# Designing a minibinder for a Rieske protein

The target is a Rieske (2Fe-2S) protein from Alphaproteobacteria, or possibly one domain of it.

Target sequence: MSAAPAPGTVLGRLDALEDGKGKVMHGGPGGTFVVRSGDEAFAWRNLCPHAGMPLAMPDGRVLVHQGQNIVCPVHGASFDVRSGACTGGPAAGDELTAVPVDVVNGEIIVR

The starting binder, 71 residues long: MKKYFYIELPDGKKAYIKIEIKDNVIKVEIDVKNAPGMKGVKPAHVLLMVEEMQKYPEYFFKTFGIRLIEQ

The two are predicted to dock like this:
Amino acid sequence: MSAAPAPGTVLGRLDALEDGKGKVMHGGPGGTFVVRSGDEAFAWRNLCPHAGMPLAMPDGRVLVHQGQNIVCPVHGASFDVRSGACTGGPAAGDELTAVPVDVVNGEIIVR
Amino acid sequence: MKKYFYIELPDGKKAYIKIEIKDNVIKVEIDVKNAPGMKGVKPAHVLLMVEEMQKYPEYFFKTFGIRLIEQ
């Protein structure tokens, strides 16, 4: 697990993401993924709290259902895109670790 | 559509997964007795998981000891 990105770090451009989709954008497989919701972006550490393993697939994609639920591909734990709270599956009471970001002039920047 | 799978788990157990899609409704039956870690997983999410297991079978096997087998 790489260190969390420091405030001011640019993770990437919002238009590199399709609406309702997510992918790793910083720090490689042990890093940070971003999910786009309209003109907003929500970033999370690439670590499933249930299994202690990466959420992203080997190609960097993160599974997102209907733009609303991030889905762990191994056991199916799901998490709300906006809050990171578990919405289903085996991780009840767990949550993703946030990397707070803003979108500024089309760039996704760590707070 | 109807599809039948089982998942071979690292402990040697096999758990069935049955997926039926009719009139835009996804029905999933999971063998939670043999795969208790999948309890409470939503049907649409099971479909996403199965699709990824089909795309990356070596990743799932080498990393997690999981093999998906279509009936």

The site on the target is mostly loops, together with the strand residues N69, V71, C72, G76 and S78. It offers nonpolar side chains such as M57, L63, P73 and V74, histidines including H65 and H75, and the charged D59 and R61.

All structures and binding outcomes here are computed predictions, not measurements. Each step makes one or two substitutions in the binder and is compared with the best design so far.

## 1. E52S

Does E52S help or hurt?

Prediction: Neither, so the starting design stays. In the binder's first helix, E52 forms a salt bridge with target R61 and lies against target M57 and L63. Serine keeps only the M57 contact. The salt bridge therefore seems dispensable, perhaps because pairing two charges barely repays the cost of taking them out of water.

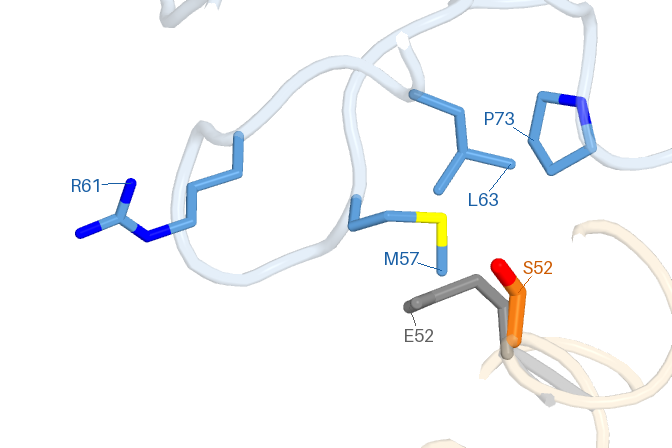
E52S, with the old side chain in gray, the new one in orange, and target M57, R61, L63 and P73 in blue. In every panel, a dashed line is a polar contact in that particular model; the text follows the consensus of the predictions, so the two can differ.

## 2. V41Y

Is V41Y a gain or a loss for binding?

Prediction: Seemingly a loss, and valine stays. Binder V41 sits in a loop and rests on target G76. The tyrosine variant cannot be placed reliably, so its contacts are unknown. A glycine lets a partner approach the backbone closely, and the large ring may not fit there.

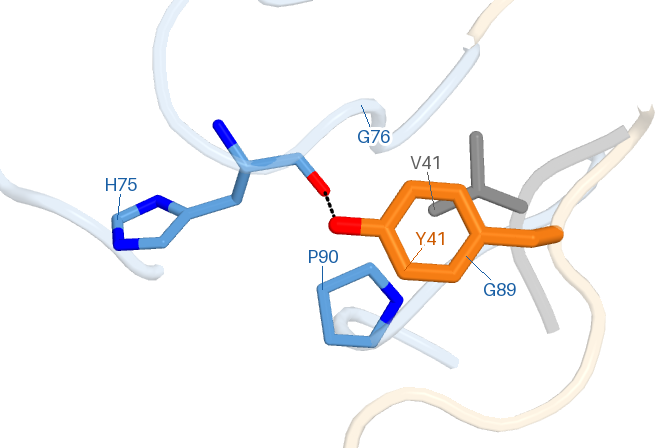
V41Y beside target H75, G76, G89 and P90.

## 3. E52D and F60W

How does E52D with F60W stack up against the best design so far?

Prediction: Behind it, and both are dropped. The shorter D52 keeps the salt bridge to target R61 and the L63 contact but leaves M57. In the binder's second helix, F60 touches target M57, P73 and V74; tryptophan trades V74 for L63. Nearby contacts shift too, with binder Y56 losing target M57 and binder F64 losing target M53. The nonpolar packing may be disturbed, though neither substitution can be blamed alone.

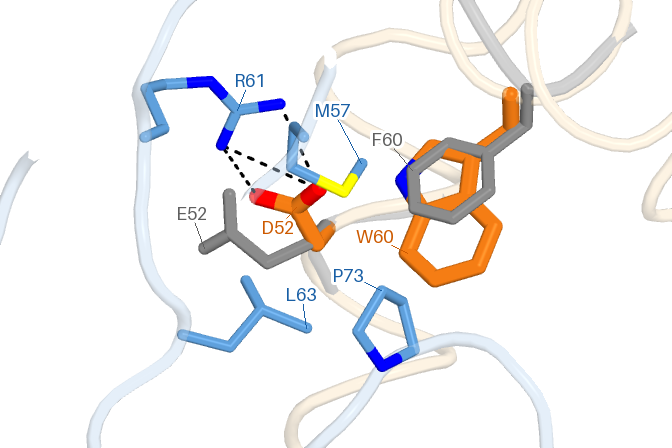
F60W and E52D with target M57, R61, L63 and P73, the old binder laid onto the new pose.

## 4. F60A

Should F60A be considered a downgrade?

Prediction: Yes, a downgrade, and it is not kept. The variant has no dependable modelled position. Alanine's lone methyl group probably cannot cover the nonpolar patch of target M57, P73 and V74 that phenylalanine spans.

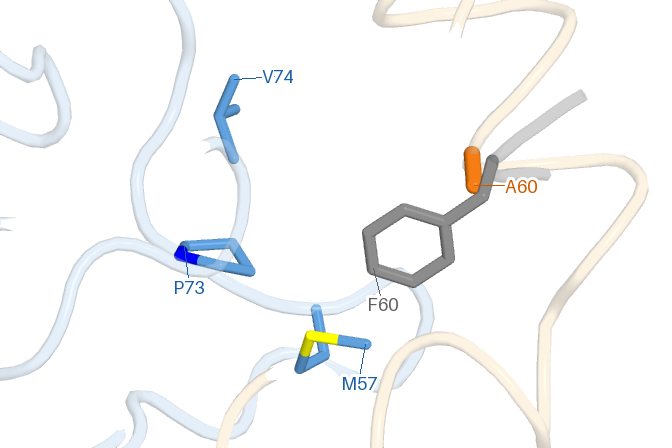
F60A beside target M57, P73 and V74.

## 5. H45Q and L48T

Do H45Q and L48T together help or hurt?

Prediction: They hurt badly and are discarded. Both positions are in the binder's first helix, where H45 meets target H65, N69 and V71, and L48 also leans on H65. The new contacts are uncertain. Exchanging a ring and a leucine for a flexible amide and a short polar side chain plausibly strips packing from target H65, but the two effects cannot be separated.

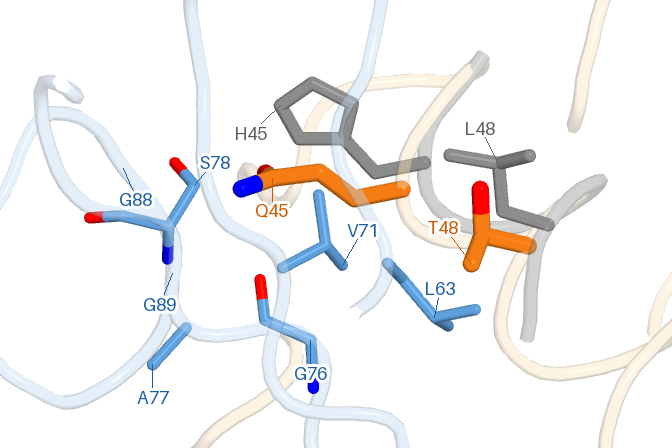
H45Q and L48T laid onto the earlier design's pose, with target residues including L63, V71, G76 and S78.

## 6. E52K

Would you call E52K a gain or a loss?

Prediction: Seemingly a large loss, so glutamate stays. No reliable complex emerges, but lysine puts a positive charge where binder E52 pairs with target R61. Since serine is tolerated, repulsion from the arginine is a likelier cause than the missing salt bridge alone.

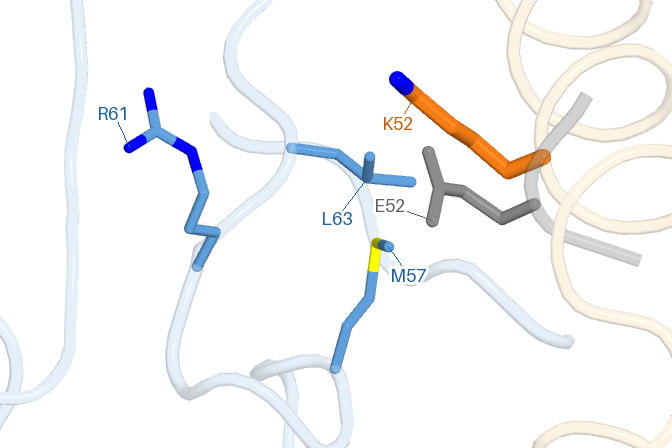
E52K near target M57, R61 and L63.

## 7. F60V

Where does F60V stand against the best design so far?

Prediction: Behind it, and phenylalanine stays. The model leaves valine's contacts unresolved. Valine is nonpolar but short and branched, so hydrophobicity alone appears insufficient: covering target M57, P73 and V74 probably takes the ring's reach and shape. Valine also tends to suit helices less well.

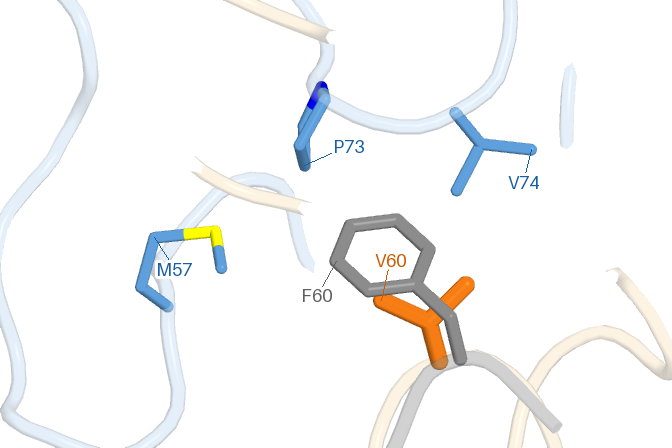
F60V with target M57, P73 and V74.

## 8. V41I and K55Y

Is V41I with K55Y a downgrade?

Prediction: No, essentially a lateral move, and it is not carried forward. Isoleucine rests on target G76 as valine does. In the binder's first helix, K55Y removes a positive charge near target R61, but tyrosine finds no lasting partner. Binder G40 also loses its backbone hydrogen bond to target G89. These effects may cancel, or each may be small.

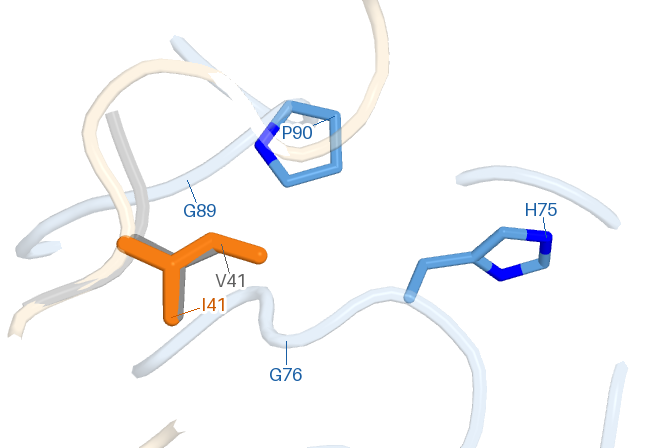
V41I beside target H75, G76, G89 and P90.

## 9. E52L and I66Q

Does combining E52L with I66Q help or hurt?

Prediction: It hurts greatly, and neither is kept. Leucine cannot pair with target R61 as glutamate does, while glutamine puts a polar group at a binder loop position that only grazes target V74. The variant's placement is too uncertain for contacts to explain the loss, and either substitution could be responsible.

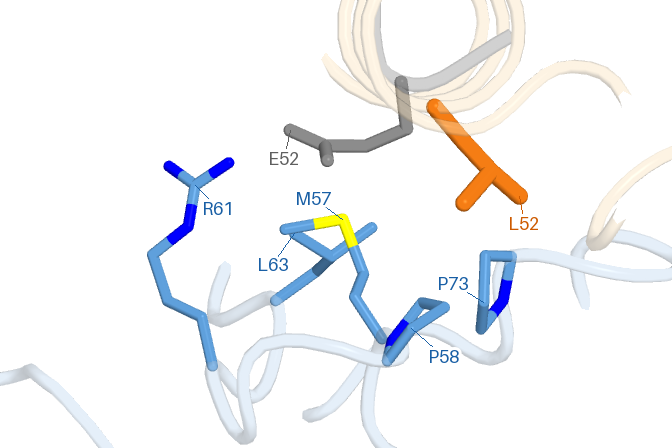
E52L among target M57, P58, R61, L63 and P73.

## 10. L48F and M49G

Is L48F with M49G a gain or a loss?

Prediction: Seemingly a heavy loss, so both are dropped. In the binder's first helix, L48 touches target H65, and M49 lies across target P73, H75 and G76. No trustworthy arrangement is found for the variant. Glycine removes methionine's packing and may loosen the helix, while phenylalanine may crowd its neighbors; their shares are unknown.

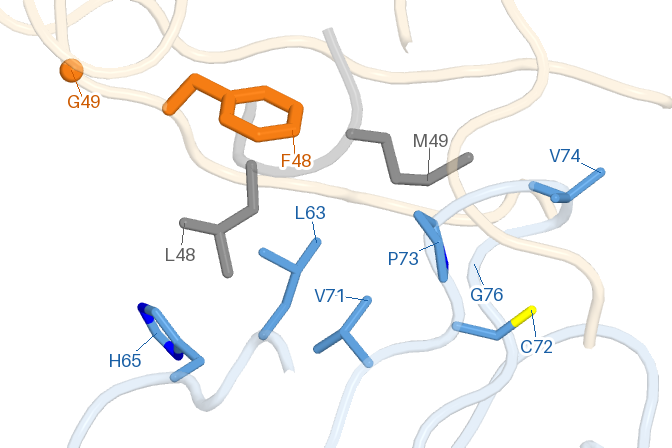
M49G and L48F laid onto the earlier design's pose, with target residues including L63, H65, P73 and G76.

## 11. I21T and G37A

How does I21T with G37A compare with the best design so far?

Prediction: Roughly level, so the starting design stays. Position 21, in the binder's second strand, has no stable target contact with either side chain. In a binder loop, G37 only brushes target H75 and P90, whereas alanine settles against H75. That small added contact brings no evident benefit in this pairing.

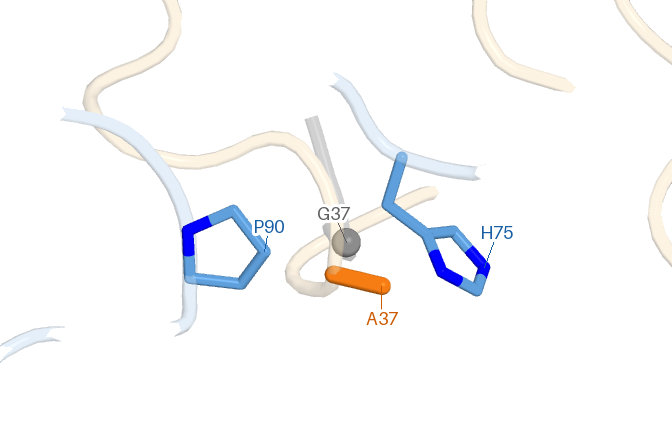
G37A near target H75 and P90.

## 12. H45Y and F60L

Should H45Y with F60L count as a downgrade?

Prediction: Yes, a downgrade, and the pair is set aside. Y45 keeps histidine's contacts with target H65, N69 and V71, reaches S78 and forms a hydrogen bond to N69. L60, however, has no steady hold on the patch that phenylalanine covers, and binder Y59 loses target M57. Losses around position 60 may outweigh the new contacts, but tyrosine's own effect is not isolated.

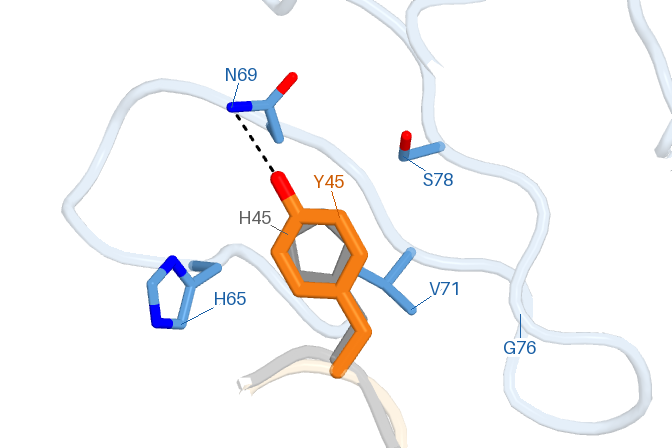
H45Y with target H65, N69, V71, G76 and S78.

## 13. L9Y

Does L9Y help or hurt?

Prediction: It helps greatly, and this becomes the best design so far. L9, in the binder's first strand, makes no consistent contact with the target. Tyrosine lies against target H75 and forms a hydrogen bond to the backbone of V74. Binder M38 also gains target H75 and binder I66 gains target V74, although binder Y59 loses target M57. A long, rigid side chain with a polar tip seems well suited to spanning the gap and securing this target loop.

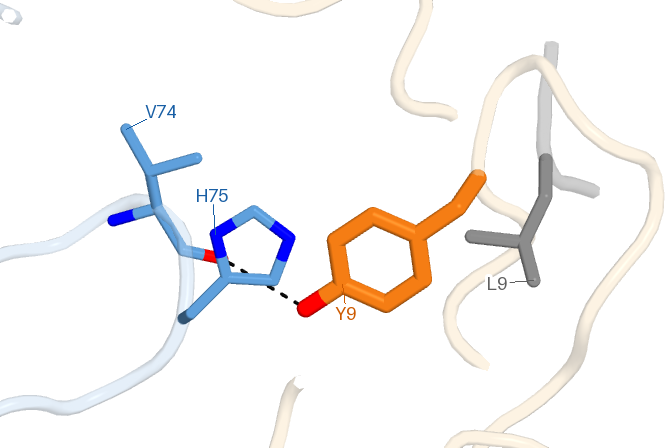
L9Y beside target V74 and H75.

## 14. G37E and Y56F

Is adding G37E and Y56F a gain or a loss?

Prediction: Seemingly a gain, and both join L9Y in the best design so far. Where binder G37 only skims target H50, H75 and P90, glutamate presses against H75 and forms a hydrogen bond to it. In the loop between the binder's helices, F56 keeps tyrosine's contacts with target M57 and P58, and touches D59 without the former hydrogen bond. A firmer grip on target H75 is a plausible reason, but neither substitution is tested alone.

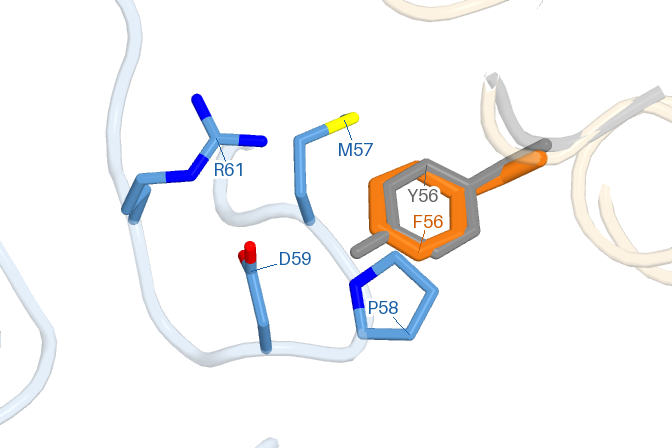
Y56F with target M57, P58, D59 and R61.

## 15. K33R

How does K33R stack up against the best design so far?

Prediction: Roughly level, and lysine stays. Neither side chain at this binder loop position engages the target steadily. The positive charge is preserved as well, so the interface presumably feels little difference.

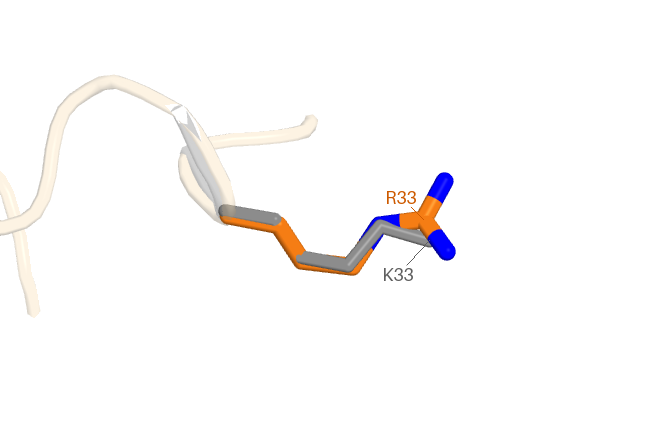
K33R, with no target residue close enough to be drawn.

## 16. F60E

Does F60E amount to a downgrade?

Prediction: Yes, a severe one, and it is rejected. Binder F60 now rests on target M57 and P73, and glutamate holds neither. Binder Y9 also loses its hydrogen bond to target V74 and its contact with H75, while binder E52 leaves target M57. New contacts from the binder's first helix to target V71 and P73 do not compensate. A charge facing this nonpolar patch appears to unsettle the wider interface.

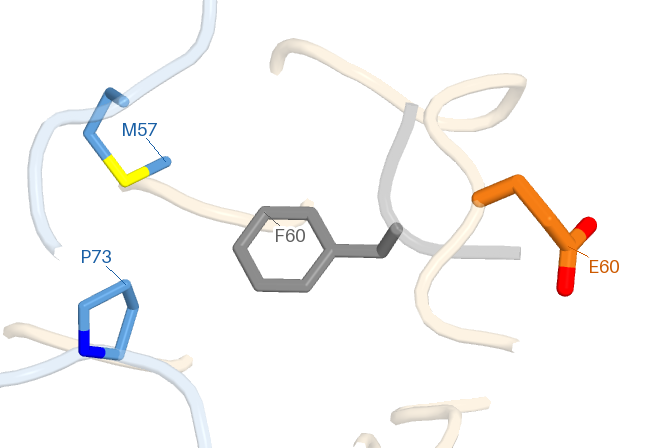
F60E beside target M57 and P73.

## 17. M38V

Does M38V help or hurt?

Prediction: It hurts, so methionine stays. Both side chains at this binder loop position touch target H75, while elsewhere binder A44 loses target H65. These contacts do not clearly explain the result. The longer, more flexible methionine may simply fit the loop better.

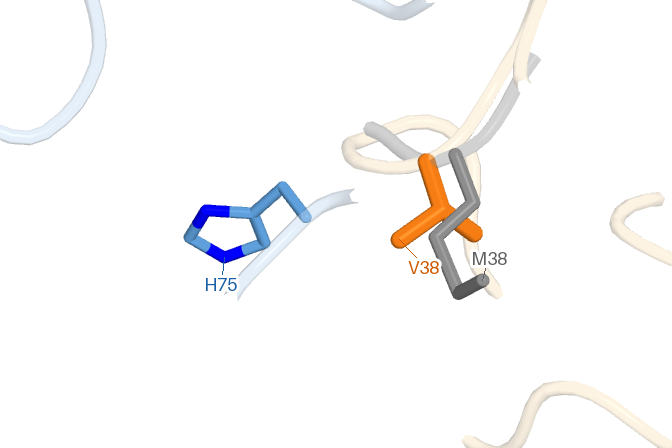
M38V next to target H75.

## 18. H45L

Is H45L a gain or a loss for binding?

Prediction: Seemingly a loss, and histidine stays. Leucine retains target H65 and V71 but gives up N69. Binder A44 also loses target H65, and binder L48 loses target L63. This partly polar surface may suit a flat, polar ring better than a branched hydrocarbon.

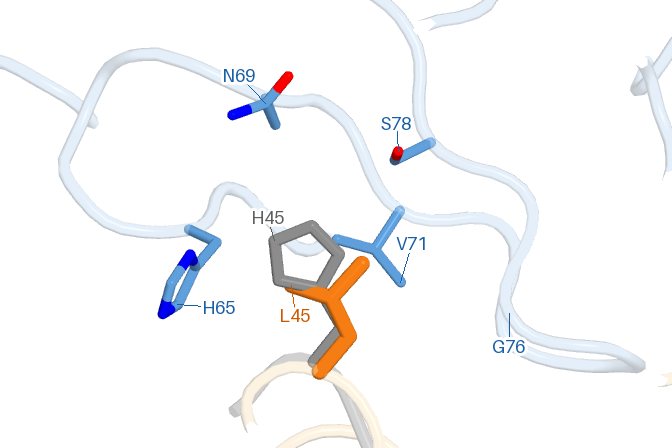
H45L among target H65, N69, V71, G76 and S78.

## 19. K42I

Where does K42I stand against the best design so far?

Prediction: Roughly level, and it is not adopted. Binder K42, in a loop, forms a hydrogen bond to the backbone of target T87. Isoleucine makes only glancing contact with target S78, T87 and G88, and binder A44 loses target H65. Neither lost interaction appears essential.

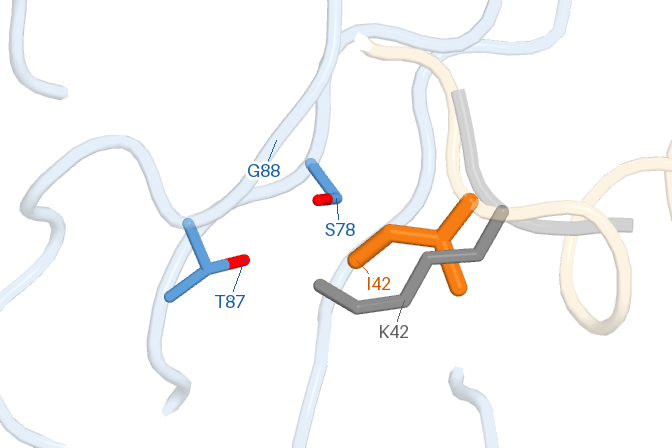
K42I near target S78, T87 and G88.

## The resulting design

The best design overall comes from step 14 and carries L9Y, G37E and Y56F. It is predicted to bind far better than the start, and its interface is modelled with confidence.

Final sequence: MKKYFYIEYPDGKKAYIKIEIKDNVIKVEIDVKNAPEMKGVKPAHVLLMVEEMQKFPEYFFKTFGIRLIEQ

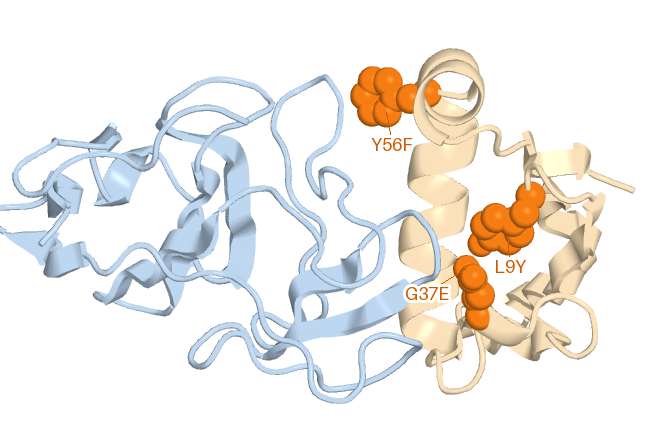
The whole final complex, with the target in pale blue, the binder in pale orange and the side chains that differ from the start as orange spheres.

## What this target wants from a binder

The predictions favor combining packing with hydrogen bonds at target V74 and H75. Tyrosine at binder position 9 gives the clearest gain, and methionine does better than valine at 38. Binder E37 and F56 are favored as a pair.

At the nonpolar patch around target M57 and P73, they favor phenylalanine at binder position 60. Alanine and valine fall behind and glutamate far behind, while leucine and tryptophan appear only in losing pairs.

Along the binder's first helix, histidine is preferred to leucine at 45, facing target H65, N69 and V71. Binder L48 and M49 seem worth keeping, though that evidence comes from paired substitutions. Position 52 accepts glutamate or serine, and loop position 41 appears to suit a compact aliphatic side chain against target G76.

The predictions argue against a small or negatively charged side chain at binder position 60, a positive charge at 52 beside target R61, and a bulky ring at 41.